Engineer: The target is small ribosomal subunit protein uS10 from Phocaeicola vulgatus: MSQKIRIKLKSYDHNLVDKSAEKIVRTVKATGAIVSGPIPLPTHKRIFTVNRSTFVNKKSREQFELSSYKRLIDIYSSTAKTVDALMKLELPSGVEVEIKV

The starting design is a nanobody, numbered sequentially rather than by an antibody scheme: QVQLVESGGGVVQPGRSLRLSCAASGFTSELLLMGWYRQAPGKQRELVARIILISGSLNYADSVKGRFTISRDNSKNTMYLQMNSLKPEDTAVYYCAASTTIYLRGRFDYWGQGTQVTVSS

Predicted starting complex, target first:
Amino acid sequence: MSQKIRIKLKSYDHNLVDKSAEKIVRTVKATGAIVSGPIPLPTHKRIFTVNRSTFVNKKSREQFELSSYKRLIDIYSSTAKTVDALMKLELPSGVEVEIKV
Amino acid sequence: QVQLVESGGGVVQPGRSLRLSCAASGFTSELLLMGWYRQAPGKQRELVARIILISGSLNYADSVKGRFTISRDNSKNTMYLQMNSLKPEDTAVYYCAASTTIYLRGRFDYWGQGTQVTVSS
């Protein structure tokens, strides 16, 4: 079975997502498939602002940022071996991987 | 609307067989994974059997290997679980699961309502 597979990676840690993308690319290439990517997708940022309590000297404000880093990998000429290898791959916690056909 | 409907559950004596069916309907995208889970009273839900539809690869829990067989009828969009040599510890609610996305962490997006299997003398 030869199929195109699209893999999306997401993490709040850009080092984890990039290292996981490298591991996926190596694993997929070892099964004989053709790889395009990894391609960075737009980073999704969320900013949370927390005001301090109302005291006489209230000018302080704290902001918290969460950035979600995403990568896209397209795989061509994949086989059942490719899919099975991906399902067995161990990746660090904190990286989400979605596979679509 | 997407539906998974289980059938074939019941009460049987130890050593007997049952065949569960899961009919999938309403999907507009290709199914990539299907599987059976079970939950006994007071226990966590556990994977029984899974099929990766695009590769045909099968996976079984150790407790059911050699006794249970998962299969699929593509023309009817139906998955089956043949359960042979049933034991009292197989008593549980059995759930069908399916997904149009493969998540490496074992997640399924769609679930049926469950069918009861009771194995007792």

How does it sit on the target?

Analyst: The prediction does not settle on a placement for it. Every structure and every change in binding discussed here is computed, and none is measured.

Engineer: Each candidate is built on the best design so far, the incumbent, and compared with it. What does R105M in CDR3 do?

Analyst: Without a reliable pose, the binder's Arg105 has no contacts to assign. Predicted binding is reduced, so the starting design stays. The methionine version is not placed with confidence either, which leaves no structural explanation.

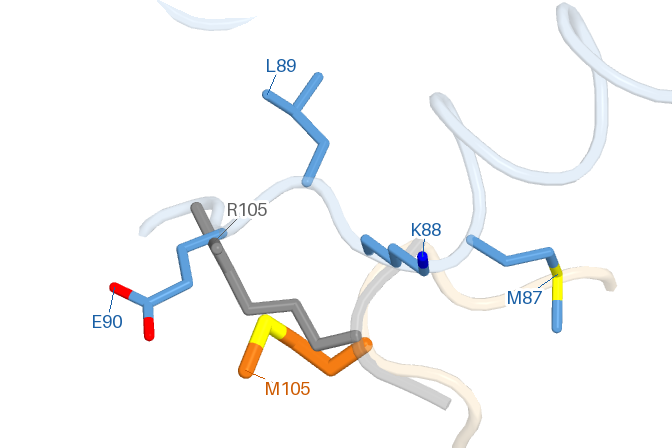
R105M near target Met87, Lys88, Leu89 and Glu90, with the old binder laid onto the new pose, the old side chain gray, the new one orange and target residues blue. Dashes in these pictures mark polar contacts in a single prediction; only those that persist from model to model count as bonds in the text.

Engineer: What about I54L, in CDR2?

Analyst: Ile54 likewise has no dependable contacts. This candidate comes out ahead in the prediction and becomes the incumbent. The nanobody now has a defined pose, with Leu54 resting against target Gln3, Val83 and Val101. Leucine is the same size as isoleucine but branches farther from the backbone, which may fit better between the target's helix and its chain ends.

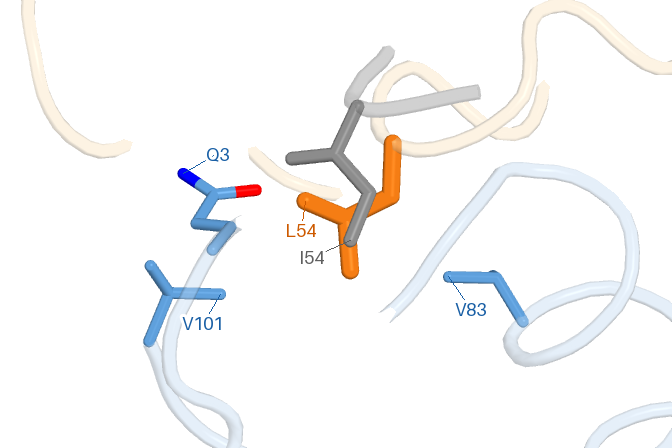
I54L with target Gln3, Val83 and Val101.

Engineer: E30R reverses a charge in CDR1. How does that fare?

Analyst: Glu30 has no consistent contact with the target. Predicted binding is essentially unchanged, and the mutation is not kept. Arg30 just grazes target Gln3 and Val101, while the binder's Ser55 stops packing against target Val83, so a small gain and a small loss may cancel.

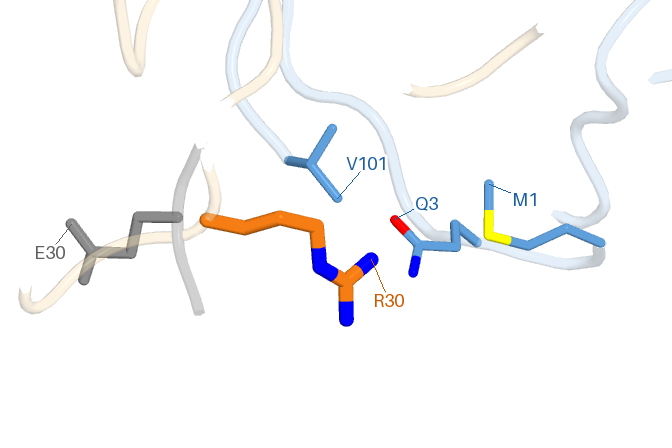
E30R beside target Met1, Gln3 and Val101.

Engineer: And R50H in CDR2?

Analyst: Arg50 only brushes target Met87. The predicted effect is strongly negative, and the histidine variant has no clear placement. So faint a contact hardly explains the loss, though arginine may be supporting the binder's own loops.

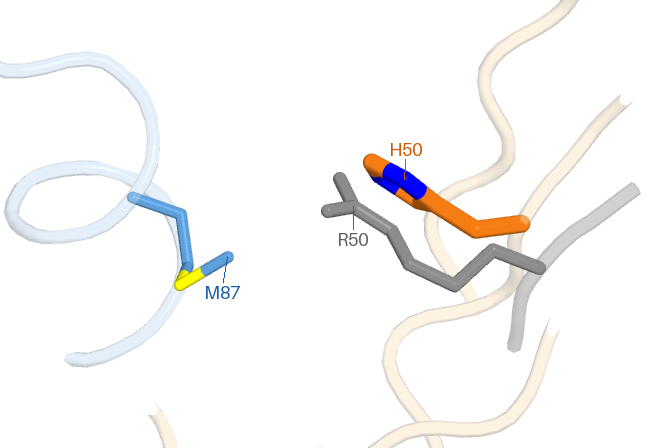
R50H with target Met87.

Engineer: What if that position takes a hydrophobic residue, with R50V?

Analyst: This replaces the same arginine at the edge of target Met87. The candidate comes out far behind in the prediction, again without a settled pose. Neither an imidazole ring nor a small branched side chain stands in for Arg50, suggesting that its length or charge matters.

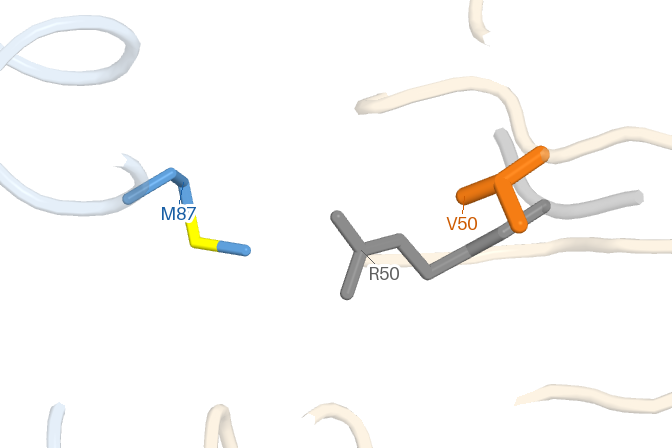
R50V with target Met87.

Engineer: How does L32R in CDR1 compare?

Analyst: Leu32 lies against Val101, the target's last residue. The mutation is predicted to diminish binding sharply, and the pose becomes uncertain. A charged guanidinium group is probably a poor partner for that nonpolar valine side chain.

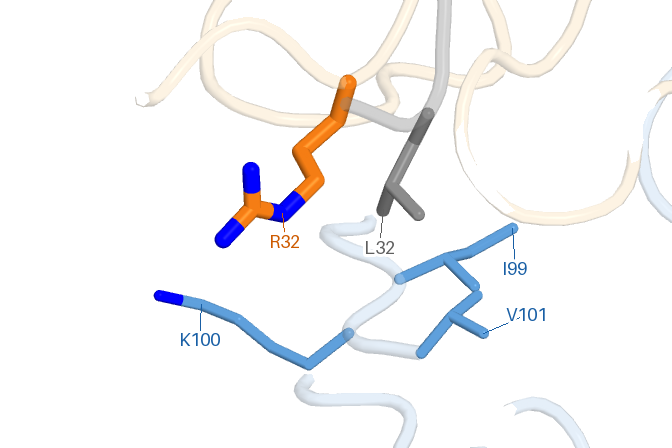
L32R near target Ile99, Lys100 and Val101.

Engineer: L104V/R105K changes two neighbors in CDR3. What do they touch, and what happens?

Analyst: Leu104 packs against target Met87, Val97 and Ile99, and its backbone hydrogen-bonds to that of Val97. The binder's Arg105 hydrogen-bonds to the backbone of target Pro92 and Val95 and leans on Ser93. Predicted binding is greatly reduced, and no reliable pose remains. Valine may fall short of the hydrophobic patch, and lysine may not reproduce arginine's hydrogen bonds, but the two effects cannot be separated.

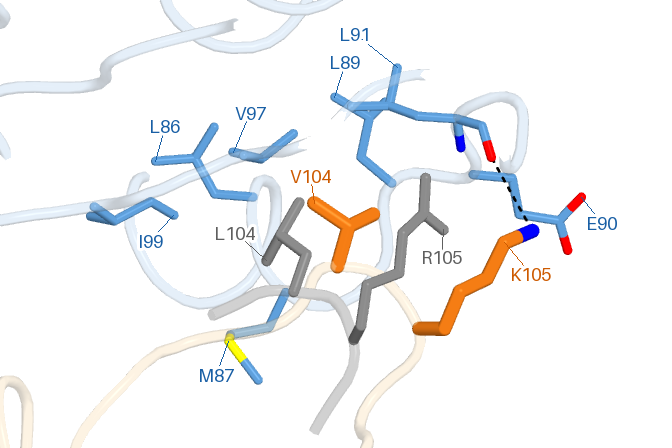
L104V/R105K with target residues including Met87, Leu91, Val97 and Ile99.

Engineer: What about I102V in the same loop?

Analyst: Ile102 contacts target Met87 and Ile99 and pairs backbone to backbone with Ile99, as neighboring strands do in a sheet. The predicted effect is large and negative, leaving the placement unresolved. Valine is only one carbon smaller, so this spot seems to need a close fit.

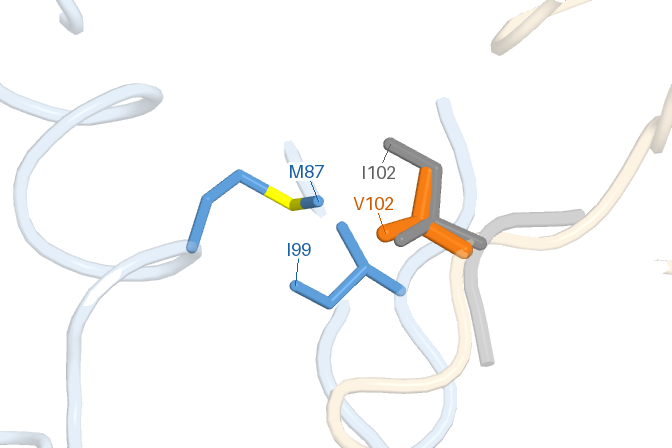
I102V with target Met87 and Ile99.

Engineer: F108Y adds a hydroxyl farther along CDR3. What is the result?

Analyst: Phe108 makes no lasting contact with the target. Predicted binding is improved, and F108Y joins I54L in the incumbent. Tyr108 does not engage the target steadily either, so the contacts do not explain the gain.

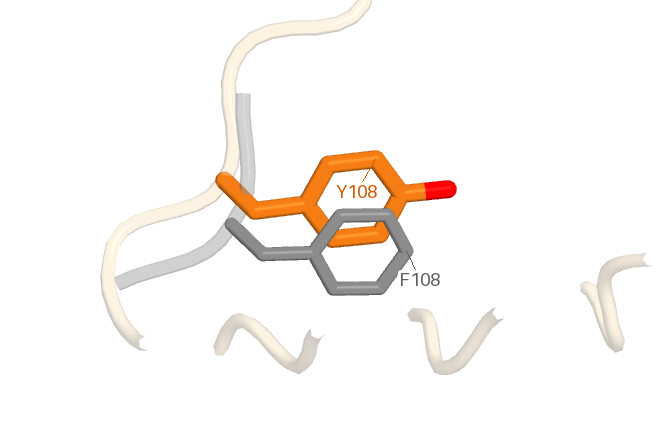
F108Y, with no target residue close enough to be drawn.

Engineer: How does I102Y/L104I do on that background?

Analyst: Ile102 and Leu104 both cover target Met87 and Ile99, and each has a backbone hydrogen bond to the target's strand. The pair comes out far behind in the prediction and has no dependable pose. Tyrosine could be too bulky, or isoleucine's branching could alter the packing, and neither can be singled out here.

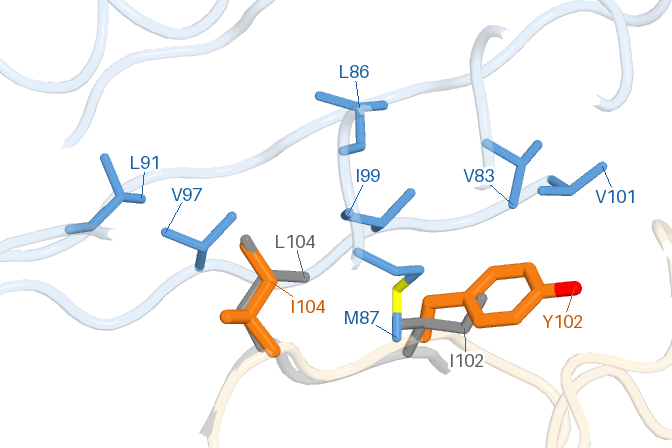
I102Y/L104I with target residues including Val83, Met87, Val97 and Ile99.

Engineer: And L32M, back in CDR1?

Analyst: Leu32 is still packed against target Val101. The mutation is predicted to diminish binding greatly. Met32 only skims that valine, so being hydrophobic appears insufficient. Leucine's branched tip may sit there more snugly than a flexible, unbranched chain.

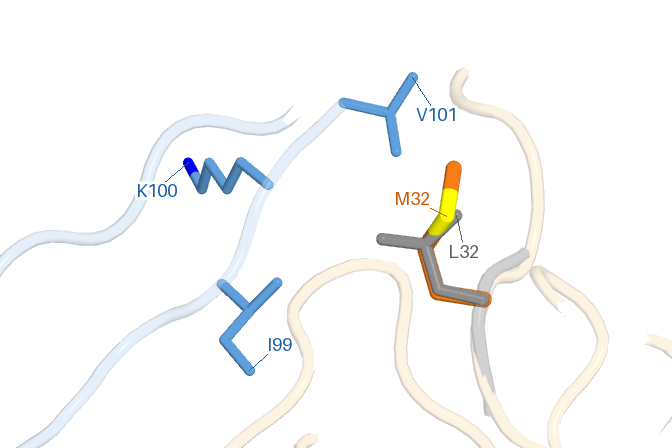
L32M near target Ile99, Lys100 and Val101.

Engineer: What does T101I do in CDR3?

Analyst: The binder's Thr101 rests on target Glu98 and Lys100. The change is predicted to boost binding and is carried forward. Ile101 touches the same two residues. Although their tips are charged, their stems are hydrocarbon, and isoleucine may cover those stems better while keeping the beta branching that suits an extended backbone.

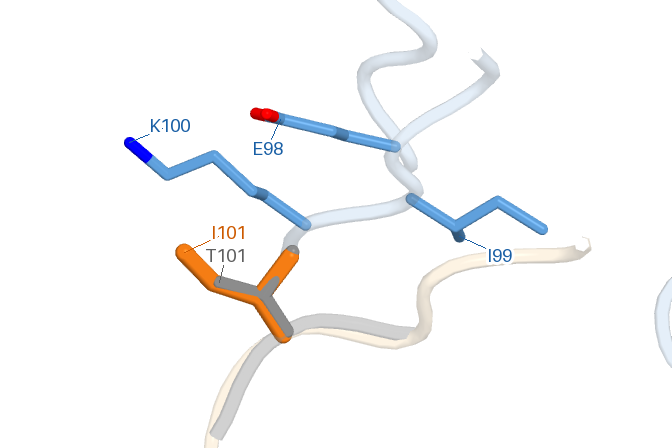
T101I with target Glu98, Ile99 and Lys100.

Engineer: L33F puts an aromatic ring in CDR1. How does it fare?

Analyst: Leu33 has no regular partner on the target. Predicted binding is sharply reduced, and the nanobody loses its defined placement. Direct contacts offer no reason, but the larger ring might crowd the binder's own loops.

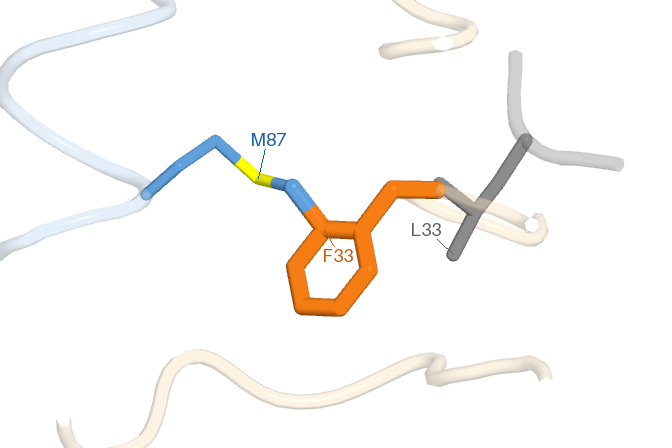
L33F with target Met87.

Engineer: What about S57N in CDR2?

Analyst: Ser57 hydrogen-bonds to Asp84 on the target's helix. The predicted effect is strongly negative. Asn57 still bonds to that aspartate, but the binder's Ser55 loses its own hydrogen bond to it. Two small hydroxyls can apparently share the carboxylate in a way that the longer amide disturbs.

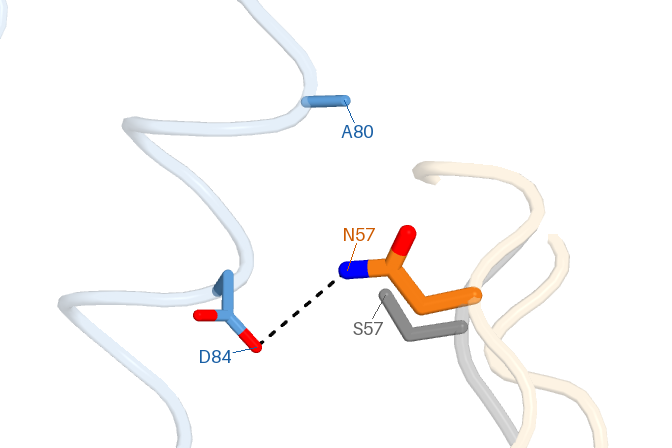
S57N with target Ala80 and Asp84.

Engineer: How does the combination E30R/R105N compare?

Analyst: Glu30 has no stable contact, while Arg105 bonds to the backbone of target Pro92 and Val95 and touches Ser93. The candidate comes out ahead in the prediction, so both mutations enter the incumbent. Arg30 lightly brushes target Gln3 and Val101, and Asn105 holds no steady contact, which leaves the gain unexplained. E30R alone makes little difference on an earlier incumbent, hinting at a role for R105N or the combination, but R105N is not isolated. Those arginine hydrogen bonds at least appear dispensable.

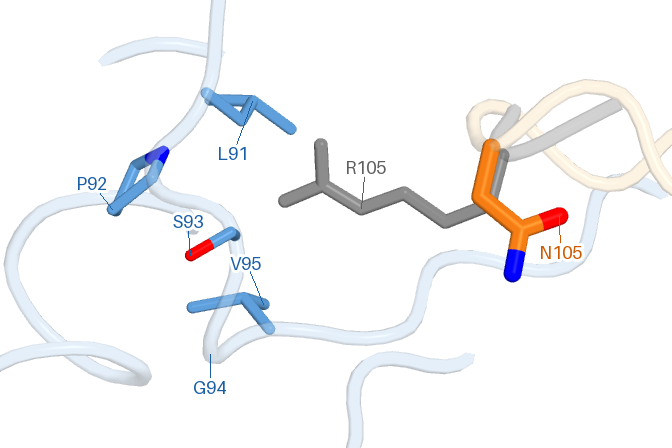
R105N beside the target loop from Leu91 to Val95.

Engineer: What happens with L104I by itself?

Analyst: Leu104 spans target Met87, Val97 and Ile99, with a backbone hydrogen bond to Val97. Predicted binding is greatly reduced. Ile104 keeps that bond and both strand contacts but loses target Met87. Branching nearer the backbone probably keeps it from bridging strand and helix, which also fits the paired candidates that put valine or isoleucine here.

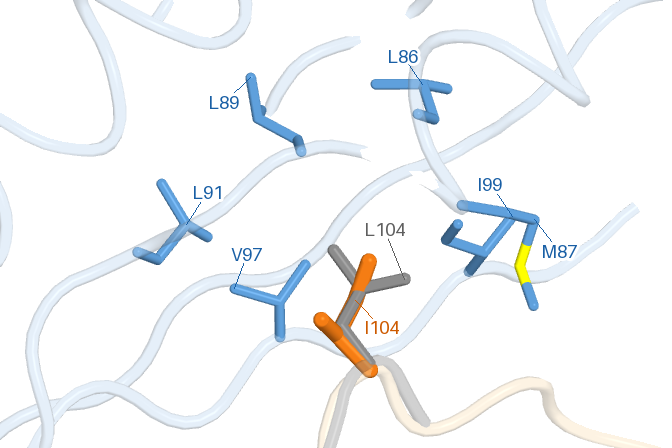
L104I with target residues including Leu86, Met87, Val97 and Ile99.

Engineer: And L32K?

Analyst: In this incumbent, Leu32 lies against target Lys100 as well as Val101. The candidate comes out far behind in the prediction, with no trustworthy pose. Lysine likely gives up the compact nonpolar contact while bringing a positive charge near the target's own lysine.

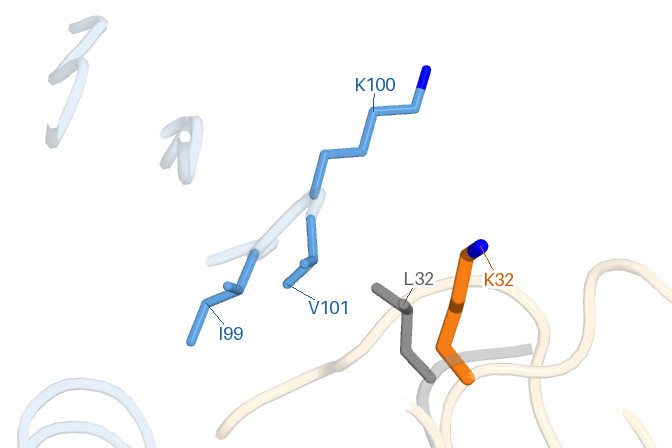
L32K near target Ile99, Lys100 and Val101.

Engineer: What does R30T/L32V do?

Analyst: Arg30 grazes target Gln3 and Val101, and Leu32 sits on target Lys100 and Val101. The predicted effect is negative, so the incumbent stays. Thr30 has no persistent contact, and Val32 scarcely reaches target Val101. Looser packing would fit the other replacements of the binder's Leu32, although either mutation could contribute.

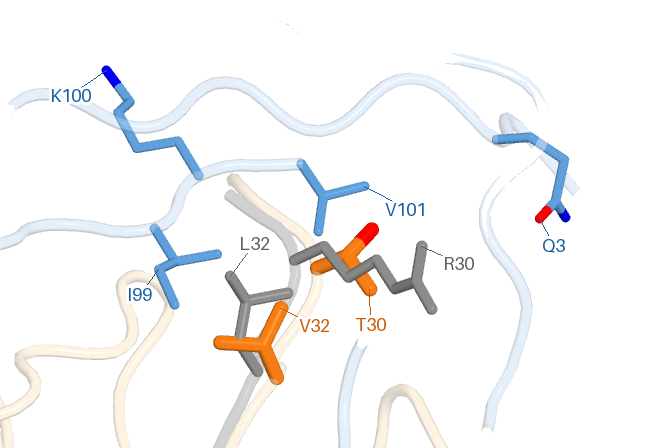
R30T/L32V with target Gln3, Ile99, Lys100 and Val101.

Engineer: Which design is best overall?

Analyst: The one carrying E30R/I54L/T101I/R105N/F108Y comes out far ahead of the starting design in the prediction, and its interface is modelled with confidence: QVQLVESGGGVVQPGRSLRLSCAASGFTSRLLLMGWYRQAPGKQRELVARIILLSGSLNYADSVKGRFTISRDNSKNTMYLQMNSLKPEDTAVYYCAASTIIYLNGRYDYWGQGTQVTVSS

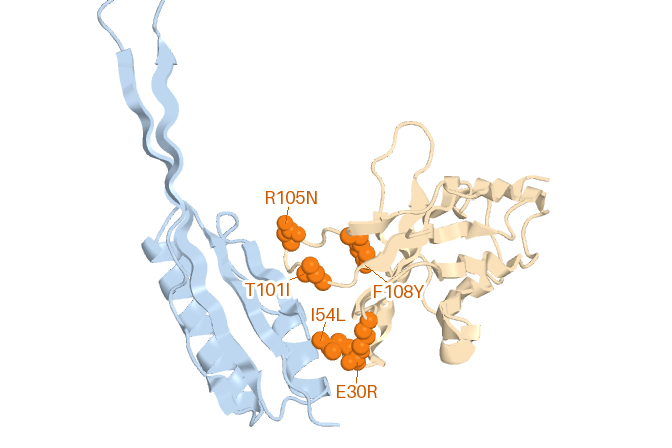
The whole final complex, with the target pale blue, the binder pale orange and the side chains that differ from the start as orange spheres.

Engineer: So what does this target want from a binder?

Analyst: The predictions favor a CDR3 that pairs its backbone with the target's last strand, at Val97 and Ile99, and reaches across to Met87 on the helix. The binder's Ile102 and Leu104 do both, and their exact aliphatic shapes seem to matter. Its Ile52 adds packing on target Met87, while its Ile101 lies over target Glu98 and Lys100, and its Tyr103 also meets Glu98.

Around target Val101, the favored side chain is leucine, at binder positions 32 and 54. At target Asp84, it is the small hydroxyls of binder Ser55 and Ser57. The binder's Arg50, Leu33 and Tyr108 are also preferred to the alternatives tried, despite little or no direct contact.

The predictions argue against charge or a looser fit at binder position 32, shortening or reshaping the side chains at 102 and 104, and extra bulk at 33 or 57. Even a swap between leucine and isoleucine deserves care, since predicted binding on this surface depends on where a side chain branches.